# Reshaping a minibinder against a DUF695 protein

The target is a DUF695 domain-containing protein from Pseudomonadota.

Target sequence, possibly a single domain of the protein: MRKIASLILIAINGNAGETKVMEAFDRKNLEIEDNWIYKEVGYKDSELIACFIKNIGASEISGHPKLNDLIYLTISYDPANEQGFPSDEDYKKLSDFQDIYIPKIELESDSIQVASVLKNGIYDFLFYVSNPDKFVGSTNKNNSKIKSFKVDLELSNDPKWEIYHDFP

Starting minibinder: NDDDLLVFVVDPTRKKKYRILIDLSLSYEEKVEKIKEEYEKIMKEVKDEEDRKMIEKQYESLLLLMKNIDAFLRWIRV

In silico complex, binder last:
Amino acid sequence: MRKIASLILIAINGNAGETKVMEAFDRKNLEIEDNWIYKEVGYKDSELIACFIKNIGASEISGHPKLNDLIYLTISYDPANEQGFPSDEDYKKLSDFQDIYIPKIELESDSIQVASVLKNGIYDFLFYVSNPDKFVGSTNKNNSKIKSFKVDLELSNDPKWEIYHDFP
Amino acid sequence: NDDDLLVFVVDPTRKKKYRILIDLSLSYEEKVEKIKEEYEKIMKEVKDEEDRKMIEKQYESLLLLMKNIDAFLRWIRV
Repeated sequence: MRKIASLILIAINGNAGETKVMEAFDRKNLEIEDNWIYKEVGYKDSELIACFIKNIGASEISGHPKLNDLIYLTISYDPANEQGFPSDEDYKKLSDFQDIYIPKIELESDSIQVASVLKNGIYDFLFYVSNPDKFVGSTNKNNSKIKSFKVDLELSNDPKWEIYHDFP
Repeated sequence: NDDDLLVFVVDPTRKKKYRILIDLSLSYEEKVEKIKEEYEKIMKEVKDEEDRKMIEKQYESLLLLMKNIDAFLRWIRV
């Protein structure tokens, strides 16, 4: 019997933005320095390690009027070691999703991944998006590598990019 | 688990990790001073100009985290 690891898309009550007149937004016209910073963080008395990745180059467009909504794309995995990391097999799937499909999702939905965090059974990807419905549709179309995981989406209105600036 | 926070400053293209221990019991100003001390020790060791630029970016990022330590801790709690 095949278990369906479904992408659970939760409808979130909220506005996608307050733009009255929409000009076509195309993320390809953004000039973002691709500048990723990586941290491993843990407590002294614990083997658990949280891995943080942030595009600090995205700060140059923070607060962009077309990128008012933050989406957390959260993928749950089973930790395979004391550090809280996934198995090699699960990590391969997650890495393929990140390397192959996230860029496609960004282009199809005019969204920008600004960060991610991997910690003890959870891999969070953070995006600022111009169109949440388009993001959801693109993610569902591009989910082949993550079908075996529980996937959750959470939408937050963050026009000042406060979450991005507070992110490790 | 609120005693000490270990932060590994890493560059995935370099196999060198730089560890900064943050004592969560210290005041904001004391944490900043300790991070500056560790940064200076690291910068004495590092010669490669690109590595130095990366470590400077990590240092600036860490200082910003100390301004809102509660938000940082919420990210790492399980």

Every structure and binding change here is a computer prediction, with no measurement behind it.

## The binder's first strand and its helices

Problem: What does Leu6→Glu/Leu64→Lys do to the starting binder? Leu6 shares a backbone hydrogen bond with target Gly42 and rests against target Lys44, while Leu64 has no steady partner.

Solution: Computed binding goes up, and this mutant becomes the incumbent, the design to beat. Glu6 keeps both contacts, and Lys64 reaches target His165, hydrogen-bonding to its backbone. An acid beside Lys44 plausibly helps, but either replacement could be responsible.

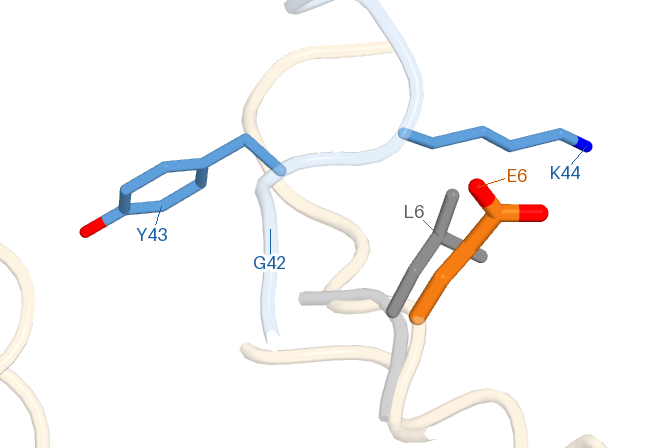
Leu6→Glu beside target Gly42, Tyr43 and Lys44, with the old side chain gray, the new one orange and target residues blue. Dashes in these pictures mark polar contacts in a single prediction; the description keeps to bonds found in a majority of the models.

Problem: How does the incumbent respond to Leu5→Arg/Leu62→Met? Leu5 lies against target Val41 and Tyr43, and Leu62 against target Lys39.

Solution: The pair is predicted to weaken binding greatly. Met62 still meets Lys39, but Arg5 finds no steady partner, the binder shifts, and backbone bonds to target Gly42 and Lys44 disappear. A charge probably suits the greasy Val41 patch poorly.

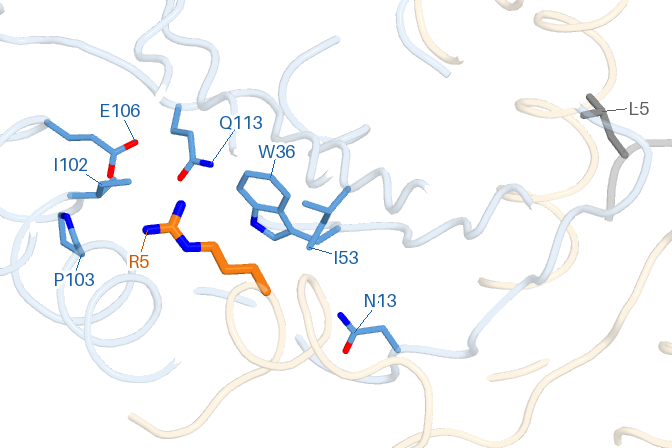
Leu5→Arg, with the old binder laid onto the new pose, shown with target residues including Trp36, Ile53 and Ile102.

Problem: What follows from Leu65→Lys/Arg74→Ile? Binder Leu65 sits on target Pro168, and Arg74 only grazes target Lys119.

Solution: Computed binding drops sharply, and the binder can no longer be placed reliably. Lysine may be unwelcome at a nonpolar contact near target Lys39, though the Arg74 replacement could also contribute.

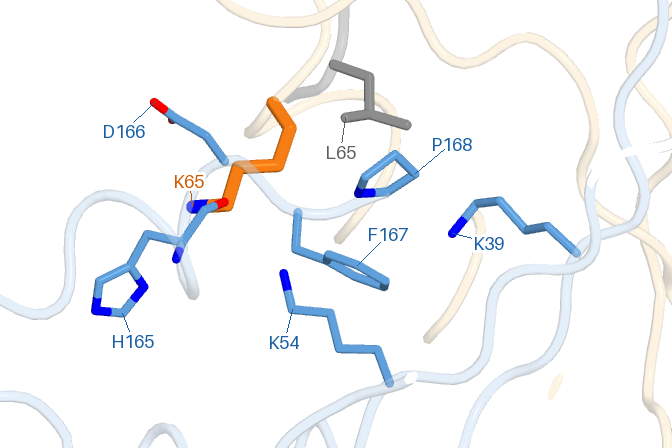
Leu65→Lys laid onto the earlier pose, near target Lys39, Phe167 and Pro168.

Problem: What about Asp11→Thr/Leu65→Ile? Binder Asp11 has no lasting target contact, while Leu65 covers Pro168.

Solution: Computed binding goes down. Ile65 touches both Pro168 and Lys39 on the target, and Thr11 stays unengaged, so the contacts offer no explanation. Isoleucine's branching may fit the helix less well, or Asp11 may support the binder's own fold.

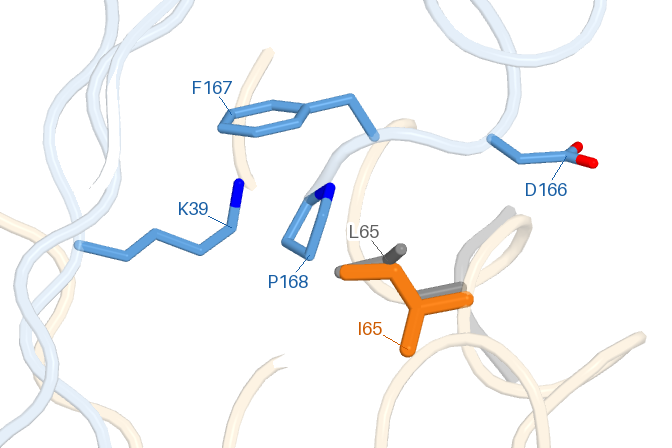
Leu65→Ile with target Lys39, Asp166, Phe167 and Pro168.

Problem: How does Glu6→Gln/Phe8→Pro fare? These binder residues make backbone hydrogen bonds to target Gly42 and Glu40, respectively, and Glu6 also leans on Lys44.

Solution: The mutant is predicted to be severely damaging, with no dependable binding arrangement. Proline lacks the amide hydrogen used in strand pairing, making it the likelier culprit, although Gln6 also removes a charge.

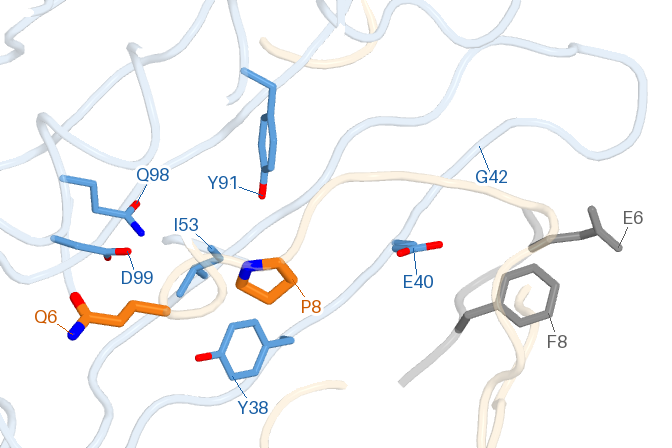
Glu6→Gln/Phe8→Pro laid onto the earlier pose, with target residues including Tyr38, Glu40 and Gly42.

Problem: What does Leu62→Met do alone? The binder's leucine touches target Lys39.

Solution: It is predicted to be tolerated, with essentially no change, and the incumbent stays. Methionine offers a similar nonpolar surface to Lys39. That points to Arg5 as the main trouble in the earlier pairing.

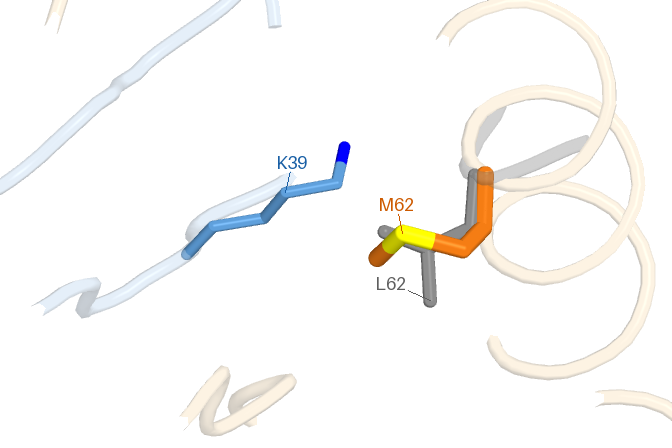
Leu62→Met beside target Lys39.

## Around the target's Tyr43 and Lys44

Problem: What is the effect of Asp11→Ser/Leu24→Ile? Binder Asp11 has no regular partner on the target, whereas Leu24, in a loop, contacts target Tyr43.

Solution: Computed binding falls steeply. Neither new residue holds a target contact, and binder Gln58 loses its grip on target Ile37 and Tyr38. Leucine's shape may matter at Tyr43, but this is also another decline accompanying the removal of Asp11.

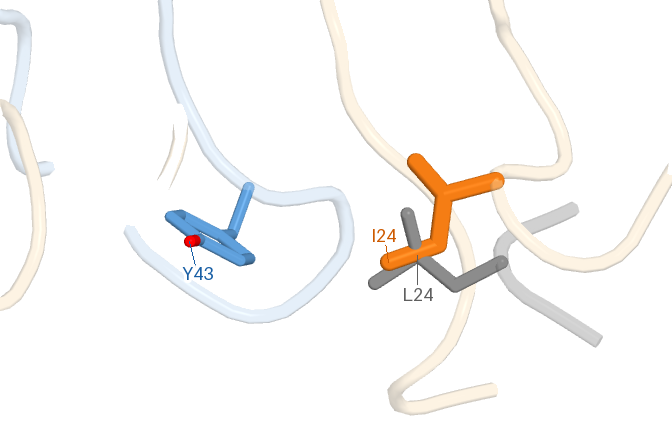
Leu24→Ile near target Tyr43.

Problem: And Phe8→Ile/Leu24→Tyr? The binder's Phe8 pairs through its backbone with target Glu40, and Leu24 rests on Tyr43.

Solution: This is predicted to weaken binding substantially. Ile8 preserves the backbone bond and nestles against Glu40, but Tyr24 loses Tyr43. Both substitutes for Leu24 miss that contact, suggesting a particular fit, though neither is tested alone.

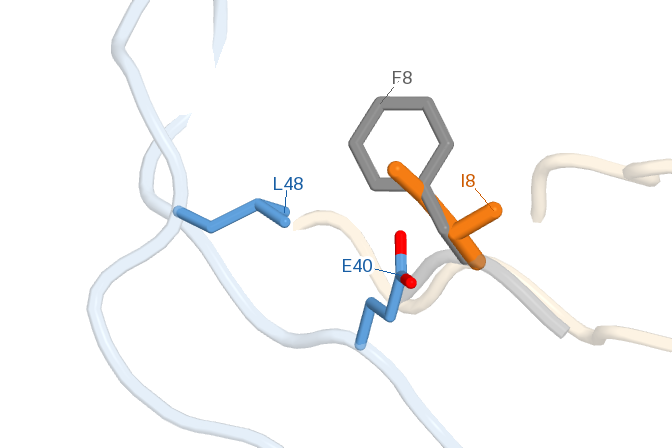
Phe8→Ile with target Glu40 and Leu48.

Problem: What happens with Asp2→Lys/Asp4→Glu? Binder Asp2 brushes target Tyr43 and Asp45, while Asp4 lies against target Lys44 and bonds to its backbone.

Solution: The pair is predicted to be advantageous and joins the incumbent. Glu4 keeps the old contacts and adds a salt bridge to Lys44, presumably because it is one carbon longer. Lys2 remains peripheral, yet it removes a negative charge near Asp45, so the credit cannot be divided.

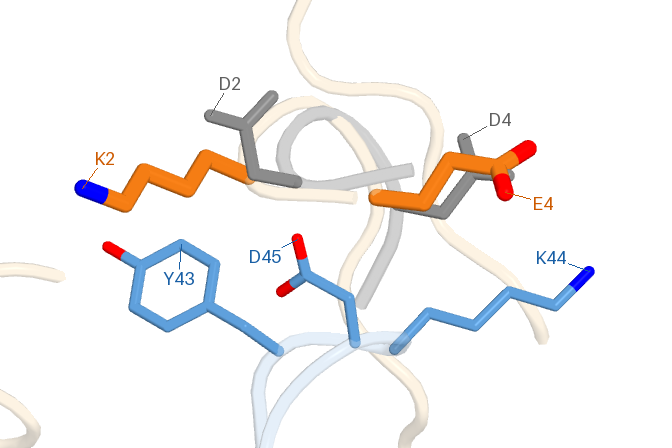
Asp2→Lys/Asp4→Glu near target Tyr43, Lys44 and Asp45.

Problem: How does Lys2→Asn/Ile76→Trp compare? Binder Lys2 skims target Tyr43 and Asp45, and Ile76 fits against target Val41 and Phe52.

Solution: Computed binding goes down a long way. Asn2 settles against Tyr43, while Trp76 trades its old partners for target Gly42, Tyr43, Leu48 and Ala50. Binder Gln58 also loses hydrogen bonds. Tryptophan may be too bulky for isoleucine's place, unsettling the interface elsewhere.

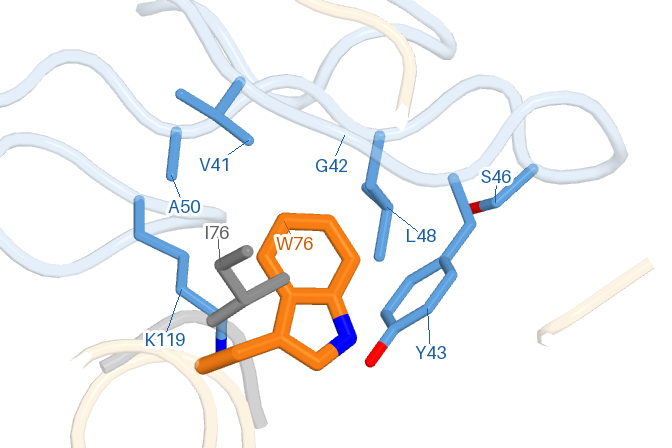
Ile76→Trp, with the old binder laid onto the new pose, among target residues including Val41, Tyr43, Leu48 and Ala50.

## The surface around target Lys39

Problem: What does Gln58→Phe bring? The binder's glutamine touches target Ile37 and Lys39, and hydrogen-bonds to Lys39 and the backbone of Tyr38.

Solution: The replacement is predicted to strengthen binding and is carried forward. Phe58 gives up those hydrogen bonds and the Ile37 contact but stays against Lys39, which binder Val7 now touches too. Lysine has a long hydrocarbon stem, and covering it with a ring may be worth more than polar bonds that compete with water.

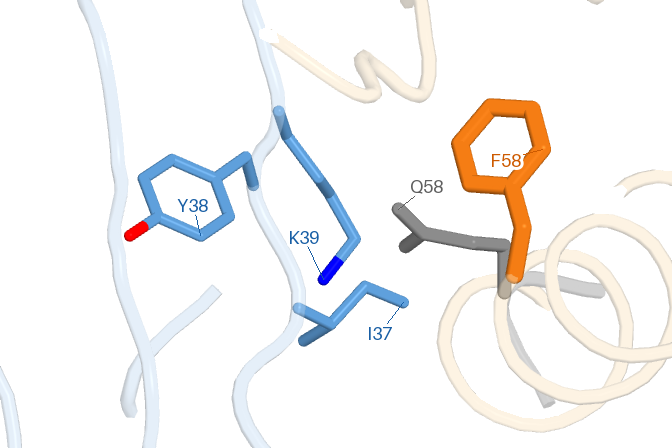
Gln58→Phe with target Ile37, Tyr38 and Lys39.

Problem: What comes of Lys2→Leu/Val7→Lys? Binder Lys2 hardly reaches target Tyr43, while Val7 sits against target Lys39 and Val41.

Solution: Computed binding plunges, and no trustworthy complex emerges. Lys7 would put a positive charge beside another lysine and a nonpolar valine. It is the more plausible cause, although Leu2 arrives with it.

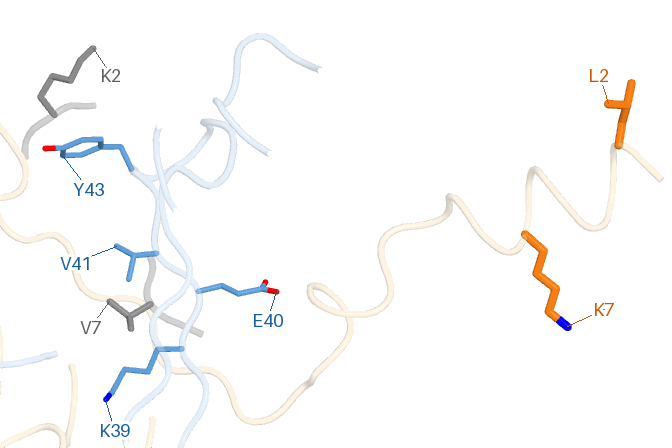
Lys2→Leu/Val7→Lys laid onto the earlier pose, near target Lys39, Glu40, Val41 and Tyr43.

## The paired strands and the flanking helices

Problem: Where does Glu6→Leu/Leu21→Trp lead? Both binder residues touch target Lys44, and Glu6 also bonds to the backbone of Gly42.

Solution: The combination is predicted to be highly damaging. Trp21 still contacts Lys44, but Leu6 keeps only its Gly42 bond, and binder Asn1 and Glu4 lose their backbone bonds to Lys44. Removing an acid, crowding the lysine, or both may loosen this end of the strand.

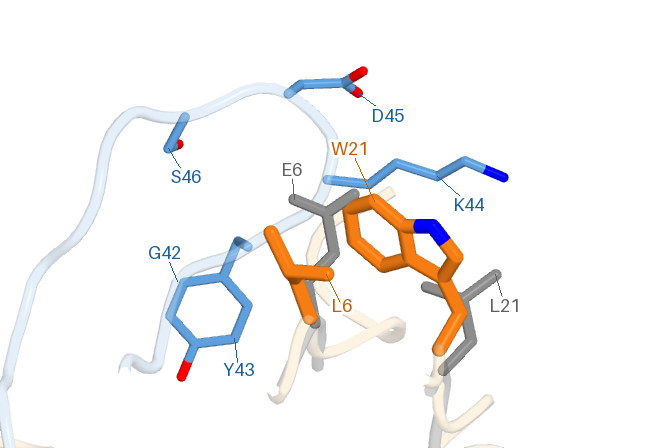
Glu6→Leu/Leu21→Trp beside the target stretch from Gly42 to Ser46.

Problem: What does Phe8→Asp/Trp75→Met change? Binder Phe8 pairs with target Glu40 and covers it and Leu48. Trp75 spans target Phe52, Val117, Phe167 and Pro168, with a backbone bond to Lys119.

Solution: Predicted binding weakens. The backbone bonds of both residues survive, but Asp8 brings a like charge close to Glu40, and Met75 loses Val117 and Phe167. Repulsion and a less completely filled hydrophobic patch could each contribute.

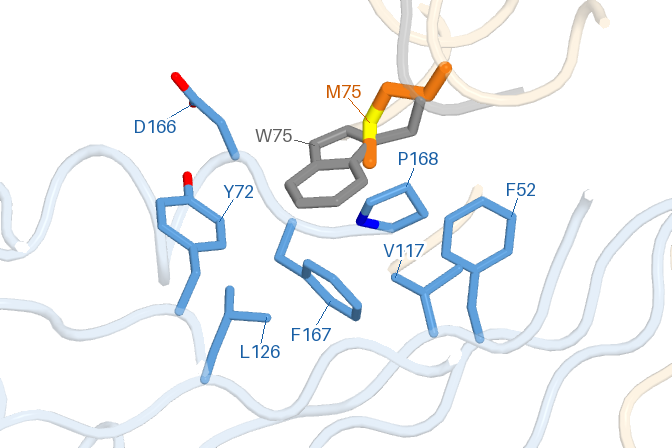
Trp75→Met among target residues including Phe52, Val117, Phe167 and Pro168.

Problem: What is the result of Glu4→Asp/Val10→Leu? Binder Glu4 meets target Lys44 through packing, a backbone bond and a salt bridge. Val10 pairs with the backbone of target Tyr38 and touches Glu40.

Solution: Computed binding goes down markedly. Leu10 adds packing against Tyr38, but Asp4 has no salt bridge. This fits the idea that glutamate's reach matters, although leucine is also a poorer strand former than valine.

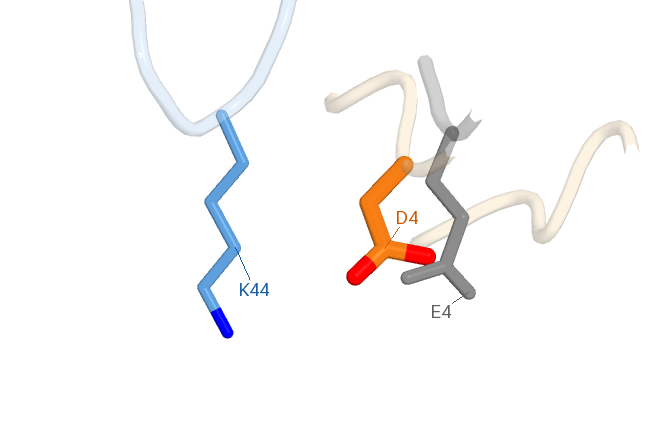
Glu4→Asp beside target Lys44.

Problem: What happens when Lys64→Leu restores the starting residue? In the incumbent, binder Lys64 sits near the like charge of target Lys54.

Solution: Computed binding is about the same, so the incumbent keeps Lys64. Leu64 has no steady target contact. The position seems to matter little, hinting that Glu6 supplied the first mutant's gain, although the surrounding design has since changed.

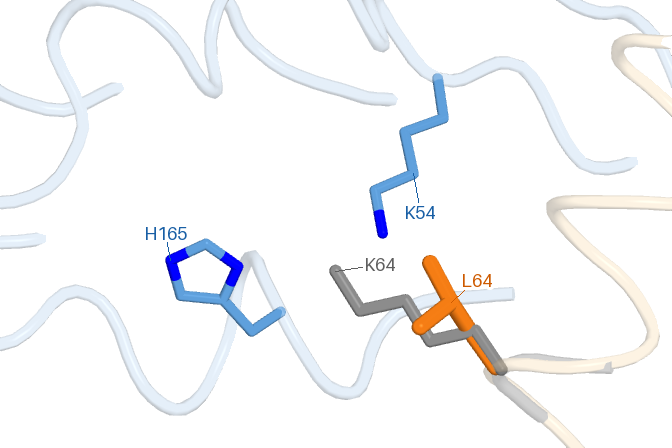
Lys64→Leu near target Lys54 and His165.

## What the target wants

The best design carries Asp2→Lys/Asp4→Glu/Leu6→Glu/Gln58→Phe/Leu64→Lys. It has a confidently modelled interface and is predicted to bind far better than the starting design.

Final sequence: NKDELEVFVVDPTRKKKYRILIDLSLSYEEKVEKIKEEYEKIMKEVKDEEDRKMIEKFYESLLKLMKNIDAFLRWIRV

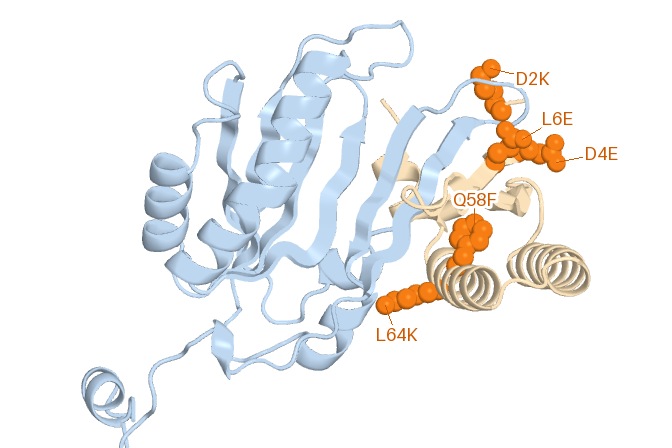
The whole final complex, with the target pale blue, the binder pale orange and side chains that differ from the start as orange spheres.

The predictions favor an unbroken binder strand, with positions 4, 6, 8 and 10 pairing along target Lys44, Gly42, Glu40 and Tyr38. They favor glutamates at binder positions 4 and 6 beside Lys44, and nonpolar residues at 5 and 7 against target Tyr43, Val41 and Lys39. In the binder's loop, Leu24 seems worth keeping.

From the helices, they favor Phe58 over target Lys39, the only gain traced to a single replacement. Leu65, Phe72, Trp75 and Ile76 cover the hydrophobic surface formed by target Val41, Phe52, Val117, Phe167 and Pro168. Position 62 accepts leucine or methionine, and 64 accepts leucine or lysine.

The apparent hazards, all inferred from paired replacements, are positive charges at binder positions 5, 7 and 65, proline or an acid at 8, extra bulk at 21 or 76, a smaller side chain at 75, and possibly the loss of Asp11.